# Mutations in an antibody Fv modelled against sulfurtransferase TusB

The target is sulfurtransferase TusB from an unclassified Nitrospirota.

Target sequence: MIVMIKSAPDTTDGALGLNLATQSGADLVLMQNGVYFAQKNRLGTFSGNVYVMDDDKRLRGLKDSDLDERAKIIDYDKLTDIITGGKKVTGMF

Starting Fv, with VH and VL each numbered sequentially: VH: EVQLLESGGGLVQPGGSLRLSCAASGFTIDQSFMMWVRQAPGKGLEWVSGINLVVDFPVYADSVKGRFTISRDNSKNTLYLQMNSLRAEDTAVYYCAYDTPDDPNVRKFDIWGQGTMVTVSS VL: DIQMTQSPSTLSASVGDRVTITCRASQSIDDNLAWYQQKPGKAPKLLIYKASNLHSGVPSRFSGSGSGTEFTLTISSLQPDDFATYYCQQVYKRTTFGQGTKVEIK

Predicted structure:
Amino acid sequence: MIVMIKSAPDTTDGALGLNLATQSGADLVLMQNGVYFAQKNRLGTFSGNVYVMDDDKRLRGLKDSDLDERAKIIDYDKLTDIITGGKKVTGMF
Amino acid sequence: EVQLLESGGGLVQPGGSLRLSCAASGFTIDQSFMMWVRQAPGKGLEWVSGINLVVDFPVYADSVKGRFTISRDNSKNTLYLQMNSLRAEDTAVYYCAYDTPDDPNVRKFDIWGQGTMVTVSS
Amino acid sequence: DIQMTQSPSTLSASVGDRVTITCRASQSIDDNLAWYQQKPGKAPKLLIYKASNLHSGVPSRFSGSGSGTEFTLTISSLQPDDFATYYCQQVYKRTTFGQGTKVEIK
């Protein structure tokens, strides 16, 4: 399963999204303000795959060196592959 | 009682436009994934477009990008396919299909409509 | 895109025969493979999902196997209702269908 987060880590929705992904063993897709979850020390005990939209990261001034080592930077084509794949998106936060 | 019903097919000239509808009954189109699949006369199935209903994210086959637009209206429980700049090779029966949200790690299309015929000819 | 190749394109068989249809993917799709049956003038009907899981209401003579790049659909004892065209579909990414296998009466 996949959880998509567009809300920042300091929001209720962002925190709920990370909690759901952690509890369910989901993969994360981080977009818009959700890309801040990819900064170091933002993911807590989460252990699944972490995908970060490149355009949203760059727009917010995040450099690759600012990110958690697990973060996989993706473009729109890779996002399309993920969303059309065999895992369902269960929420957007 | 779970059904999909396509409509809006017909005869159109090259360069013309049509809008297909797929009305859902017995379930709500607010989760999982729906798609349009076409079948030219005497040919196999070809995926055309899909939409992730959770995040409202459309995807398209390369053959239709820029010409077709998938959308939905939740108040009418209906999926749409707007087809512009139609070509002879778009002639087909068009089906809509639904992946019921019963397993978060499985994608399968277990609900299909009956299809609607689109003919693009001079 | 992931290309799905079915073989054979056409198969002639008799009632009671064991029928095997193969589907090959151009790259690994793990187990993200579905099988459909289609009769003339009708919509496709789901038979098998996730390579080997029988869909509800499908007779137990149908089975699927495989993973990675090679998959099979087997009908253990062909019945009159089984003369149809069969399609595989990958759902690994940007879904695509095989070209179909027509099963005809011998």

All structures and outcomes described here are computed predictions, not experimental measurements.

Trial 1. In terms of binding, the VH S32E + VH R107L variant is predicted to be impaired relative to the starting design, which remains the baseline. VH S32, in CDR-H1, only grazes target K88, while VH R107, in CDR-H3, hydrogen bonds to the backbone of target I83 and G85. Leucine has no side-chain donor for those bonds, which may explain the decline, but the variant cannot be placed reliably and the two mutations cannot be separated.

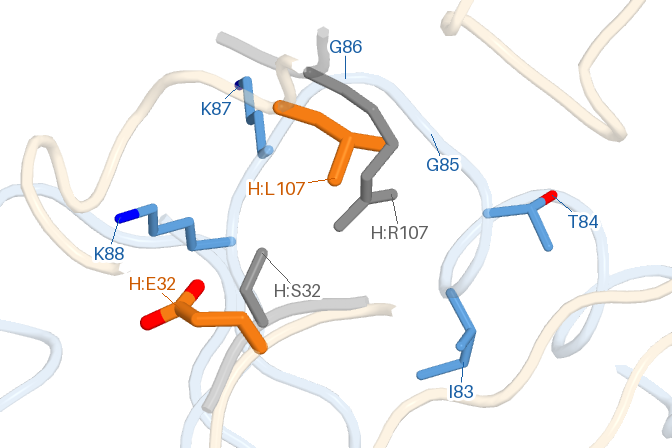
VH R107L and VH S32E beside target I83 to K88, with old side chains in gray, new ones in orange and target residues in blue. These views use one predicted model apiece and draw its polar contacts as dashes; some don't hold up in repeat predictions, and the text doesn't count them.

Trial 2. The pair VH D103Q + VL K93L greatly weakens predicted affinity for the target. In the baseline, VH D103 hydrogen bonds to target K88 through its backbone, and VL K93, in CDR-L3, lies against target D81 in a salt bridge. The variant has no dependable binding geometry. Glutamine could in principle keep a backbone bond, whereas leucine cannot pair with a carboxylate, so the VL change is the likelier cause.

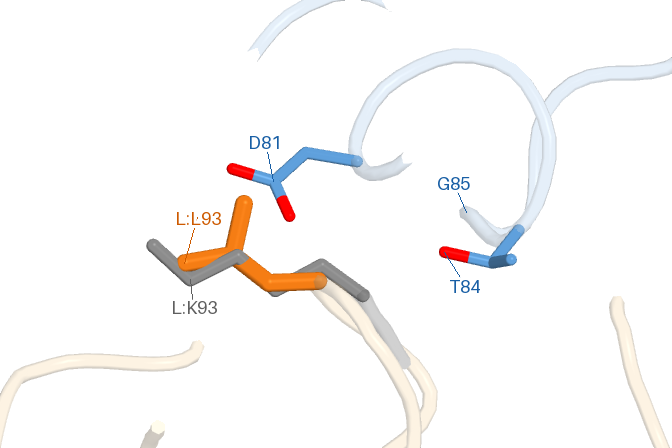
VL K93L with target D81, T84 and G85.

Trial 3. There is reason to expect that VH V106Q + VL R94S makes binding much weaker. The backbone of VH V106 hydrogen bonds to target K88. VL R94 forms salt bridges with target D77 and D81, rests on T80, and bonds to T84 through its own backbone. Serine has neither the reach nor the charge to engage that acidic helix face, a plausible reason why no convincing complex emerges, although the VH mutation may contribute.

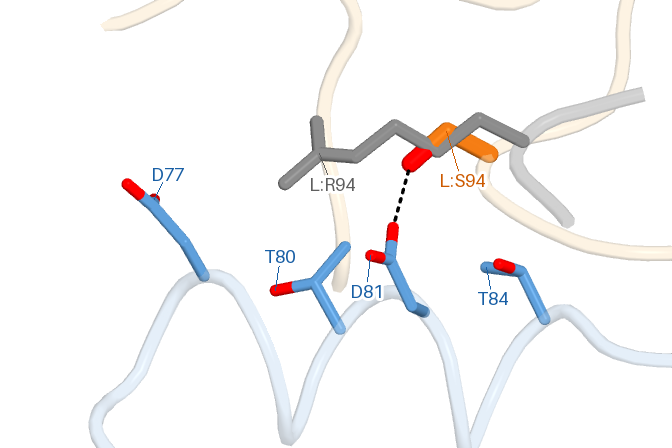
VL R94S with target D77, T80, D81 and T84.

Trial 4. Predicted affinity following VH P104V + VH R107Y is essentially unchanged, and the baseline stands. Like the proline, VH V104 bonds to target K88 through its backbone. VH Y107 trades the bonds to target I83 and G85 for packing on K88 and a hydrogen bond to the V89 backbone. VH D102 gains a salt bridge with target K88, while the VH V106 bond to K88 and the VL K93 bridge to target D81 disappear. Gains and losses seem to balance.

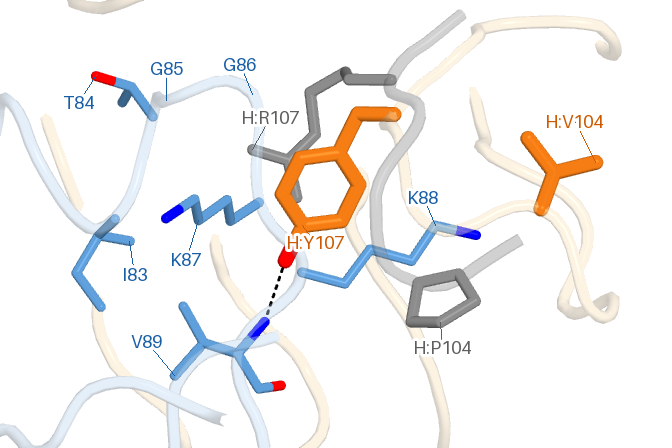
VH R107Y and VH P104V with target I83 to V89.

Trial 5. The VH F57L + VH V59I variant is modelled as impaired in binding. In CDR-H2, VH F57 covers target Y76, L79, T80 and I83, of which the smaller leucine retains only L79 and I83. VH I59 adds target I83 to the valine's contacts with T80 and T84. CDR-H3 gains contacts with target M1, G86 and K87, but VL R94 loses its salt bridges to D77 and D81. That loss, with the reduced coverage of the helix, may outweigh the gains.

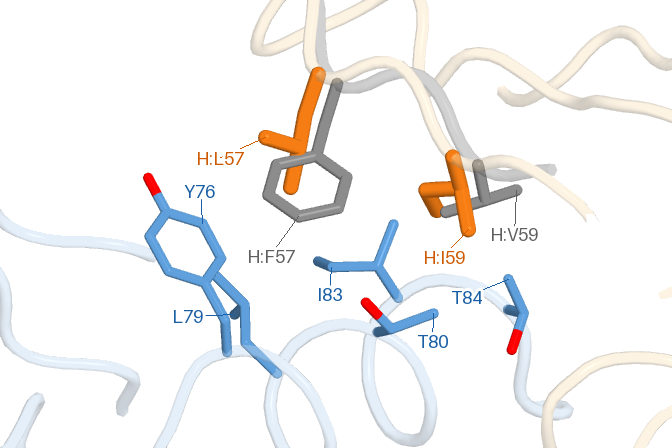
VH F57L and VH V59I with target Y76, L79, T80, I83 and T84.

Trial 6. The pair VH D103Y + VH V106I leaves predicted affinity about as it is, and is not carried forward. VH Y103 gives up the aspartate's backbone bond and only brushes target K88, whereas VH I106 preserves the valine's bond to that lysine. VH V55 picks up target T90 and VH V59 picks up I83, while VH F33 leaves T84. The aspartate thus appears dispensable, which strengthens the suspicion of VL K93L in trial 2.

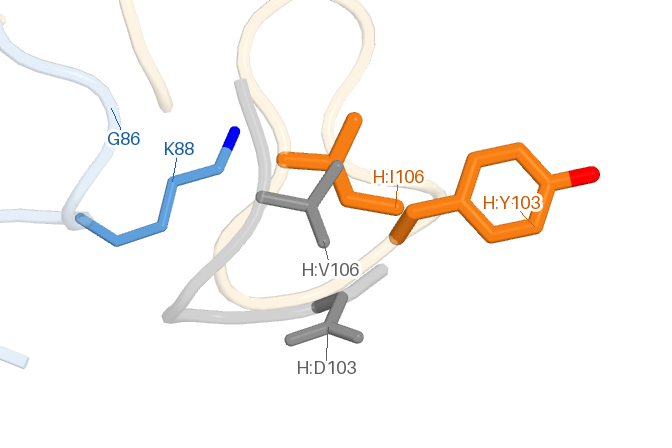
VH V106I and VH D103Y with target G86 and K88.

Trial 7. The expectation for VH P101H + VL K93L is much weaker binding. VH P101 makes only marginal contact with target K88, and the VL mutation again removes the charge that pairs with target D81. The variant's position on the target is unresolved. A repeated decline with a different partner mutation points toward VL K93L, though replacing proline could also alter the shape of CDR-H3.

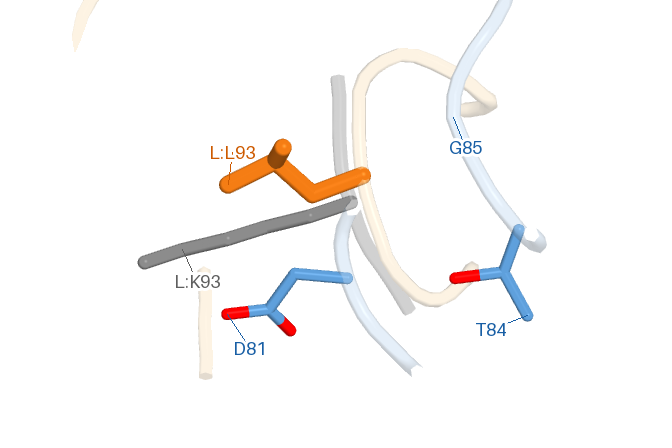
VL K93L shown against target D81, T84 and G85.

Trial 8. Computed affinity following VH N105F + VL K93L is far lower, with no trustworthy arrangement of the complex. VH N105 hydrogen bonds to the backbone of target M1, which a phenyl ring cannot do. VL K93L has now accompanied a large decline in three pairings. Since trial 4 tolerates losing the bridge to target D81 while keeping the lysine, any penalty may also involve placing a hydrophobic group beside an acid.

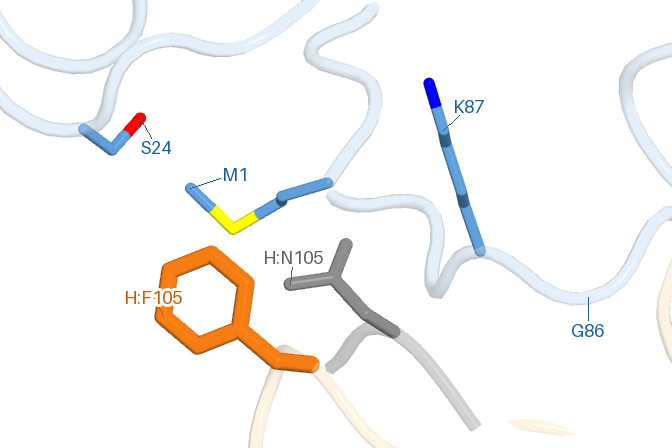
VH N105F with target M1, S24, G86 and K87.

Trial 9. Binding of the VH S32K + VL V91I variant is predicted to be impaired. VL I91 keeps the valine's main-chain hydrogen bond with target G86, and VH K32, unlike the serine that skims target K88, finds no lasting partner. VH V55 gains target T90, but K88 loses both its salt bridge with VH D99 and its bond with VH V106. The added positive charge may make this region less hospitable to the target lysine.

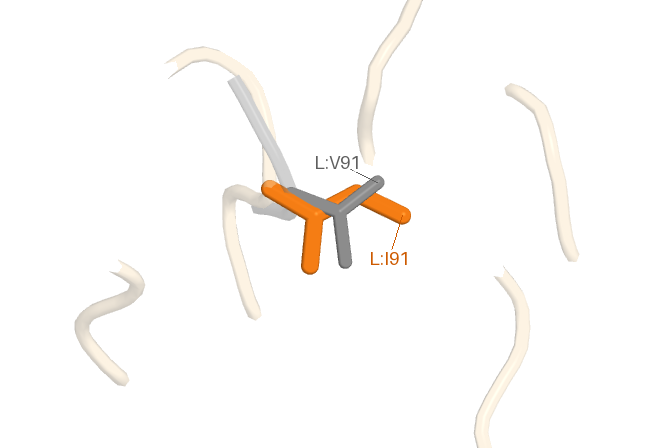
VL V91I, with no target residue near enough to be drawn.

Trial 10. The pair VH N52F + VH V55I sharply weakens modelled affinity. In the baseline, VH N52 sits against target I83, and VH V55 against target M4 and M92. Both replacements are bulkier, and the first also removes a polar amide. Crowding of CDR-H2 against the target is a reasonable inference, but without a credible model of the complex it cannot be assigned to either position.

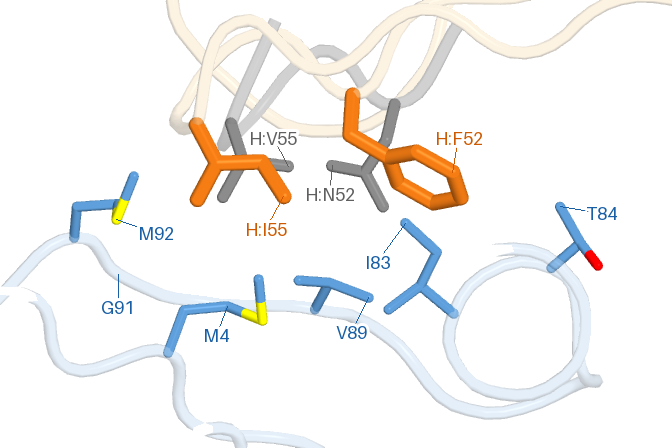
VH V55I and VH N52F with target M4, I83, T84, V89, G91 and M92.

Trial 11. VH V59L + VH R107V can be expected to make binding weaker, and the variant's placement is uncertain. VH V59 fits against target T80 and T84, where the longer leucine may sit less well. Valine at VH 107, like leucine in trial 1, cannot hydrogen bond through its side chain to target I83 and G85. The tyrosine tolerated in trial 4 has a donor, suggesting that this position favors a long side chain with a polar tip.

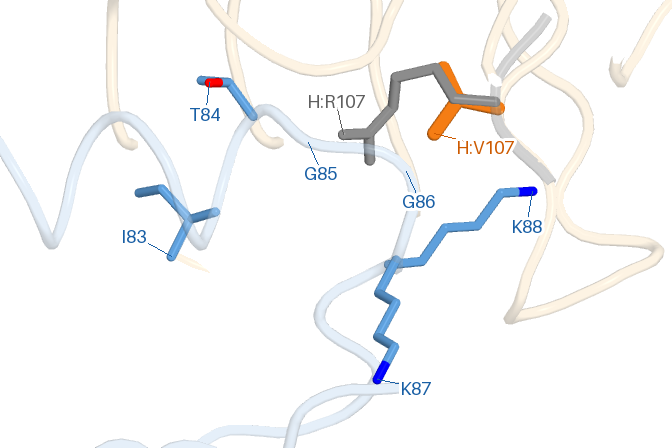
VH R107V with target I83 to K88.

Trial 12. Affinity following VH S32R + VH V59G is predicted to be much lower, and no clear binding mode is found. Glycine removes the side chain that meets target T80 and T84, and may loosen CDR-H2. Arginine puts a large positive group where VH S32 lightly contacts target K88, itself positive. Either could be harmful, and every charged replacement at VH 32 so far belongs to a poorer variant.

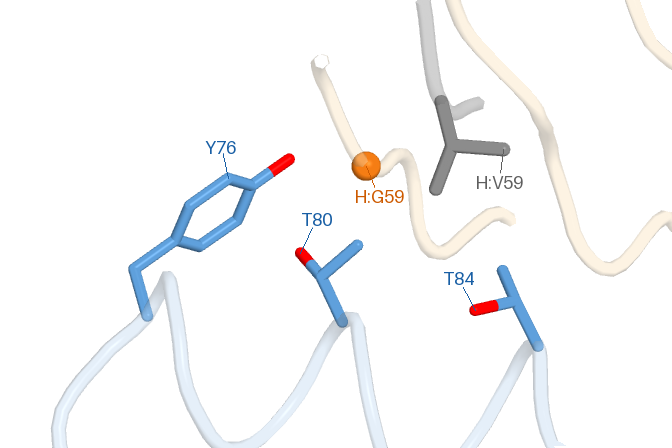
VH V59G with target Y76, T80 and T84.

Trial 13. For binding, the VH P104V + VL R94S variant is predicted to be severely impaired, and it cannot be positioned with confidence. VH P104 shares a main-chain hydrogen bond with target K88, but its replacement by valine is tolerated in trial 4, albeit alongside VH R107Y. Together with trial 3, this implicates the loss of VL R94 and its interactions with target D77, T80 and D81.

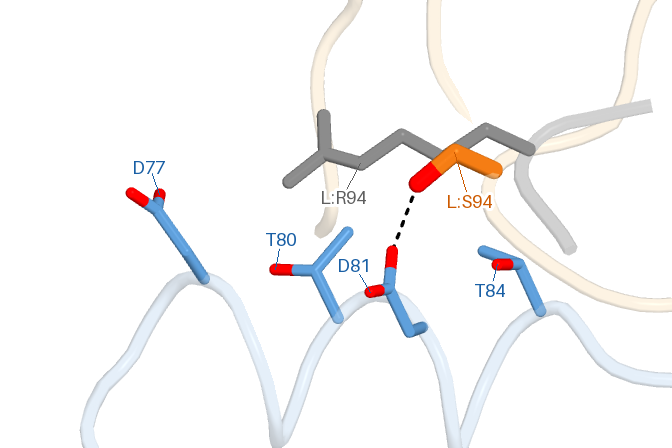
VL R94S shown against target D77, T80, D81 and T84.

Trial 14. The pair VH D99K + VH V106D markedly weakens expected affinity. VH D99 forms a salt bridge with target K88, so lysine there would turn attraction into repulsion. Aspartate at VH 106, whose backbone bonds to the same lysine, evidently does not compensate. No reliable structure shows which change dominates, and the outcomes with isoleucine and glutamine leave open a preference for a hydrophobic residue at VH 106.

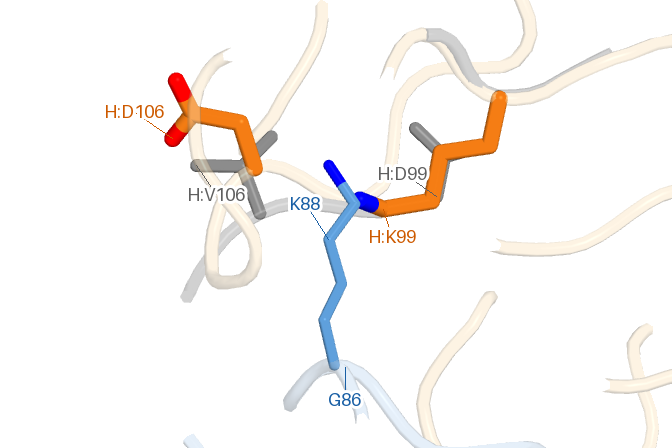
VH V106D and VH D99K, laid onto the baseline pose, with target G86 and K88.

Trial 15. There are grounds to expect that VH F33I + VH N105Q makes binding far weaker. Isoleucine removes the CDR-H1 ring that rests on target T84, and glutamine extends the amide that bonds to the target M1 backbone. The variant yields no well-defined complex. Since trial 6 loses the ring's contact with T84 harmlessly, the contacts alone do not explain so large a decline.

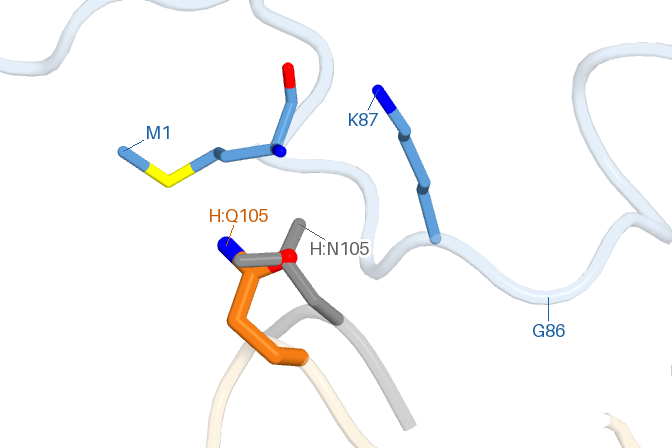
VH N105Q with target M1, G86 and K87.

Trial 16. Predicted affinity following VH S32G + VH P101E is higher, and this variant becomes the baseline. Both original residues lie at the fringe of target K88. VH G32 has no persistent contact, but VH E101 hydrogen bonds to K88 through its backbone and brings a complementary charge nearby. VH N52 now bonds to the target V89 backbone, VH V55 reaches T90, and framework VH W47 replaces VH F33 on T84. Exchanging serine and proline may let the loops settle more favorably, though neither mutation is tested alone.

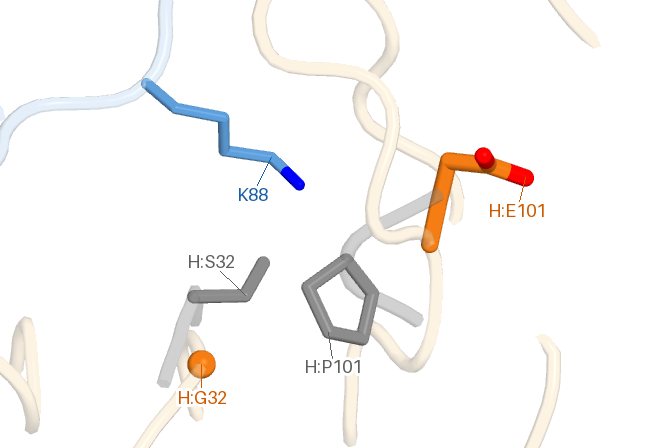
VH P101E and VH S32G with target K88.

Trial 17. In binding, the VH F57M + VL N32L variant is predicted to be improved, and it becomes the baseline in turn. VH M57 gives up the ring's contact with target Y76, keeps L79 and I83, and reaches M4 and M31. Its flexible, unbranched chain may enter a hydrophobic patch that the leucine of trial 5 does not span. In CDR-L1, VL L32 packs against target G86, which the asparagine scarcely meets. The VH V55 backbone gains a bond to target K6, while VH P104 stops packing on K88. Either mutation could account for the improvement.

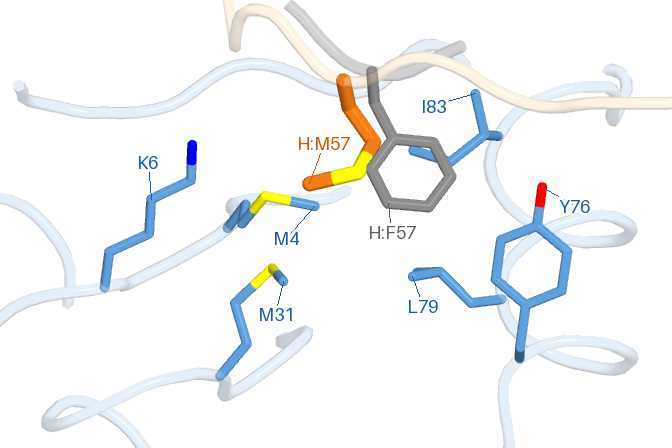
VH F57M with target M4, K6, M31, Y76, L79 and I83.

Trial 18. The pair VH V54I + VL R94H greatly weakens predicted affinity, so the baseline is retained. VH V54 rests on target T90, where isoleucine adds bulk. VL R94 bridges target D77 and D81, bonds to the D77 backbone, and contacts T80 and T84. Histidine is shorter and mostly uncharged at neutral pH. Although the variant has no secure pose, the result agrees with both serine trials in suggesting a need for arginine's reach and charge.

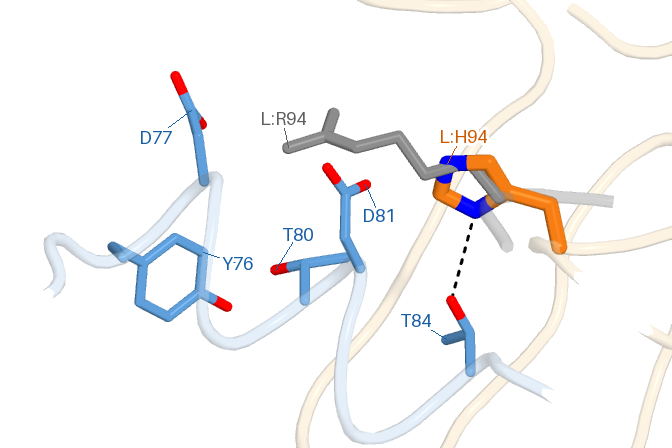
VL R94H with target Y76, D77, T80, D81 and T84.

The best design overall is that of trial 17, carrying VH S32G + VH F57M + VH P101E + VL N32L. It is predicted to bind far better than the starting Fv, with moderate confidence in the modelled interface.

Final Fv: VH: EVQLLESGGGLVQPGGSLRLSCAASGFTIDQGFMMWVRQAPGKGLEWVSGINLVVDMPVYADSVKGRFTISRDNSKNTLYLQMNSLRAEDTAVYYCAYDTEDDPNVRKFDIWGQGTMVTVSS VL: DIQMTQSPSTLSASVGDRVTITCRASQSIDDLLAWYQQKPGKAPKLLIYKASNLHSGVPSRFSGSGSGTEFTLTISSLQPDDFATYYCQQVYKRTTFGQGTKVEIK

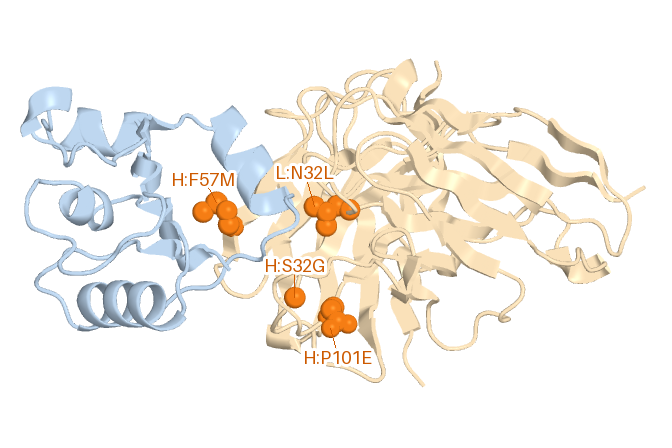
The final complex, with the target in pale blue, the binder in pale orange and side chains that differ from the start as orange spheres.

Because all mutations come in pairs, preferences at single positions remain inferences. On the helix bearing target D77 and D81, the predictions favor long, positive side chains, supplied by VL K93 and R94. Around target K88, they favor an acidic partner at VH 99 and backbone hydrogen bonds from CDR-H3 at VH 101, 104 and 106. The target backbone at I83 and G85 suits a long donor such as VH R107. The surface spanning target M4, M31, L79, T80, I83 and T84 suits well-fitted hydrophobic groups, notably flexible VH M57 and compact VH V59. Glycine at VH 32 and glutamate at VH 101 are favored together, as are VH M57 and a leucine at VL 32 against target G86.

The predictions argue against shortening or neutralizing VL K93 or R94, adding positive charge near target K88, and placing a purely aliphatic residue at VH 107. They also discourage extra bulk at VH 52, 54 and 55, a charged residue at VH 32, and, less specifically, replacing VH F33, V59 or N105.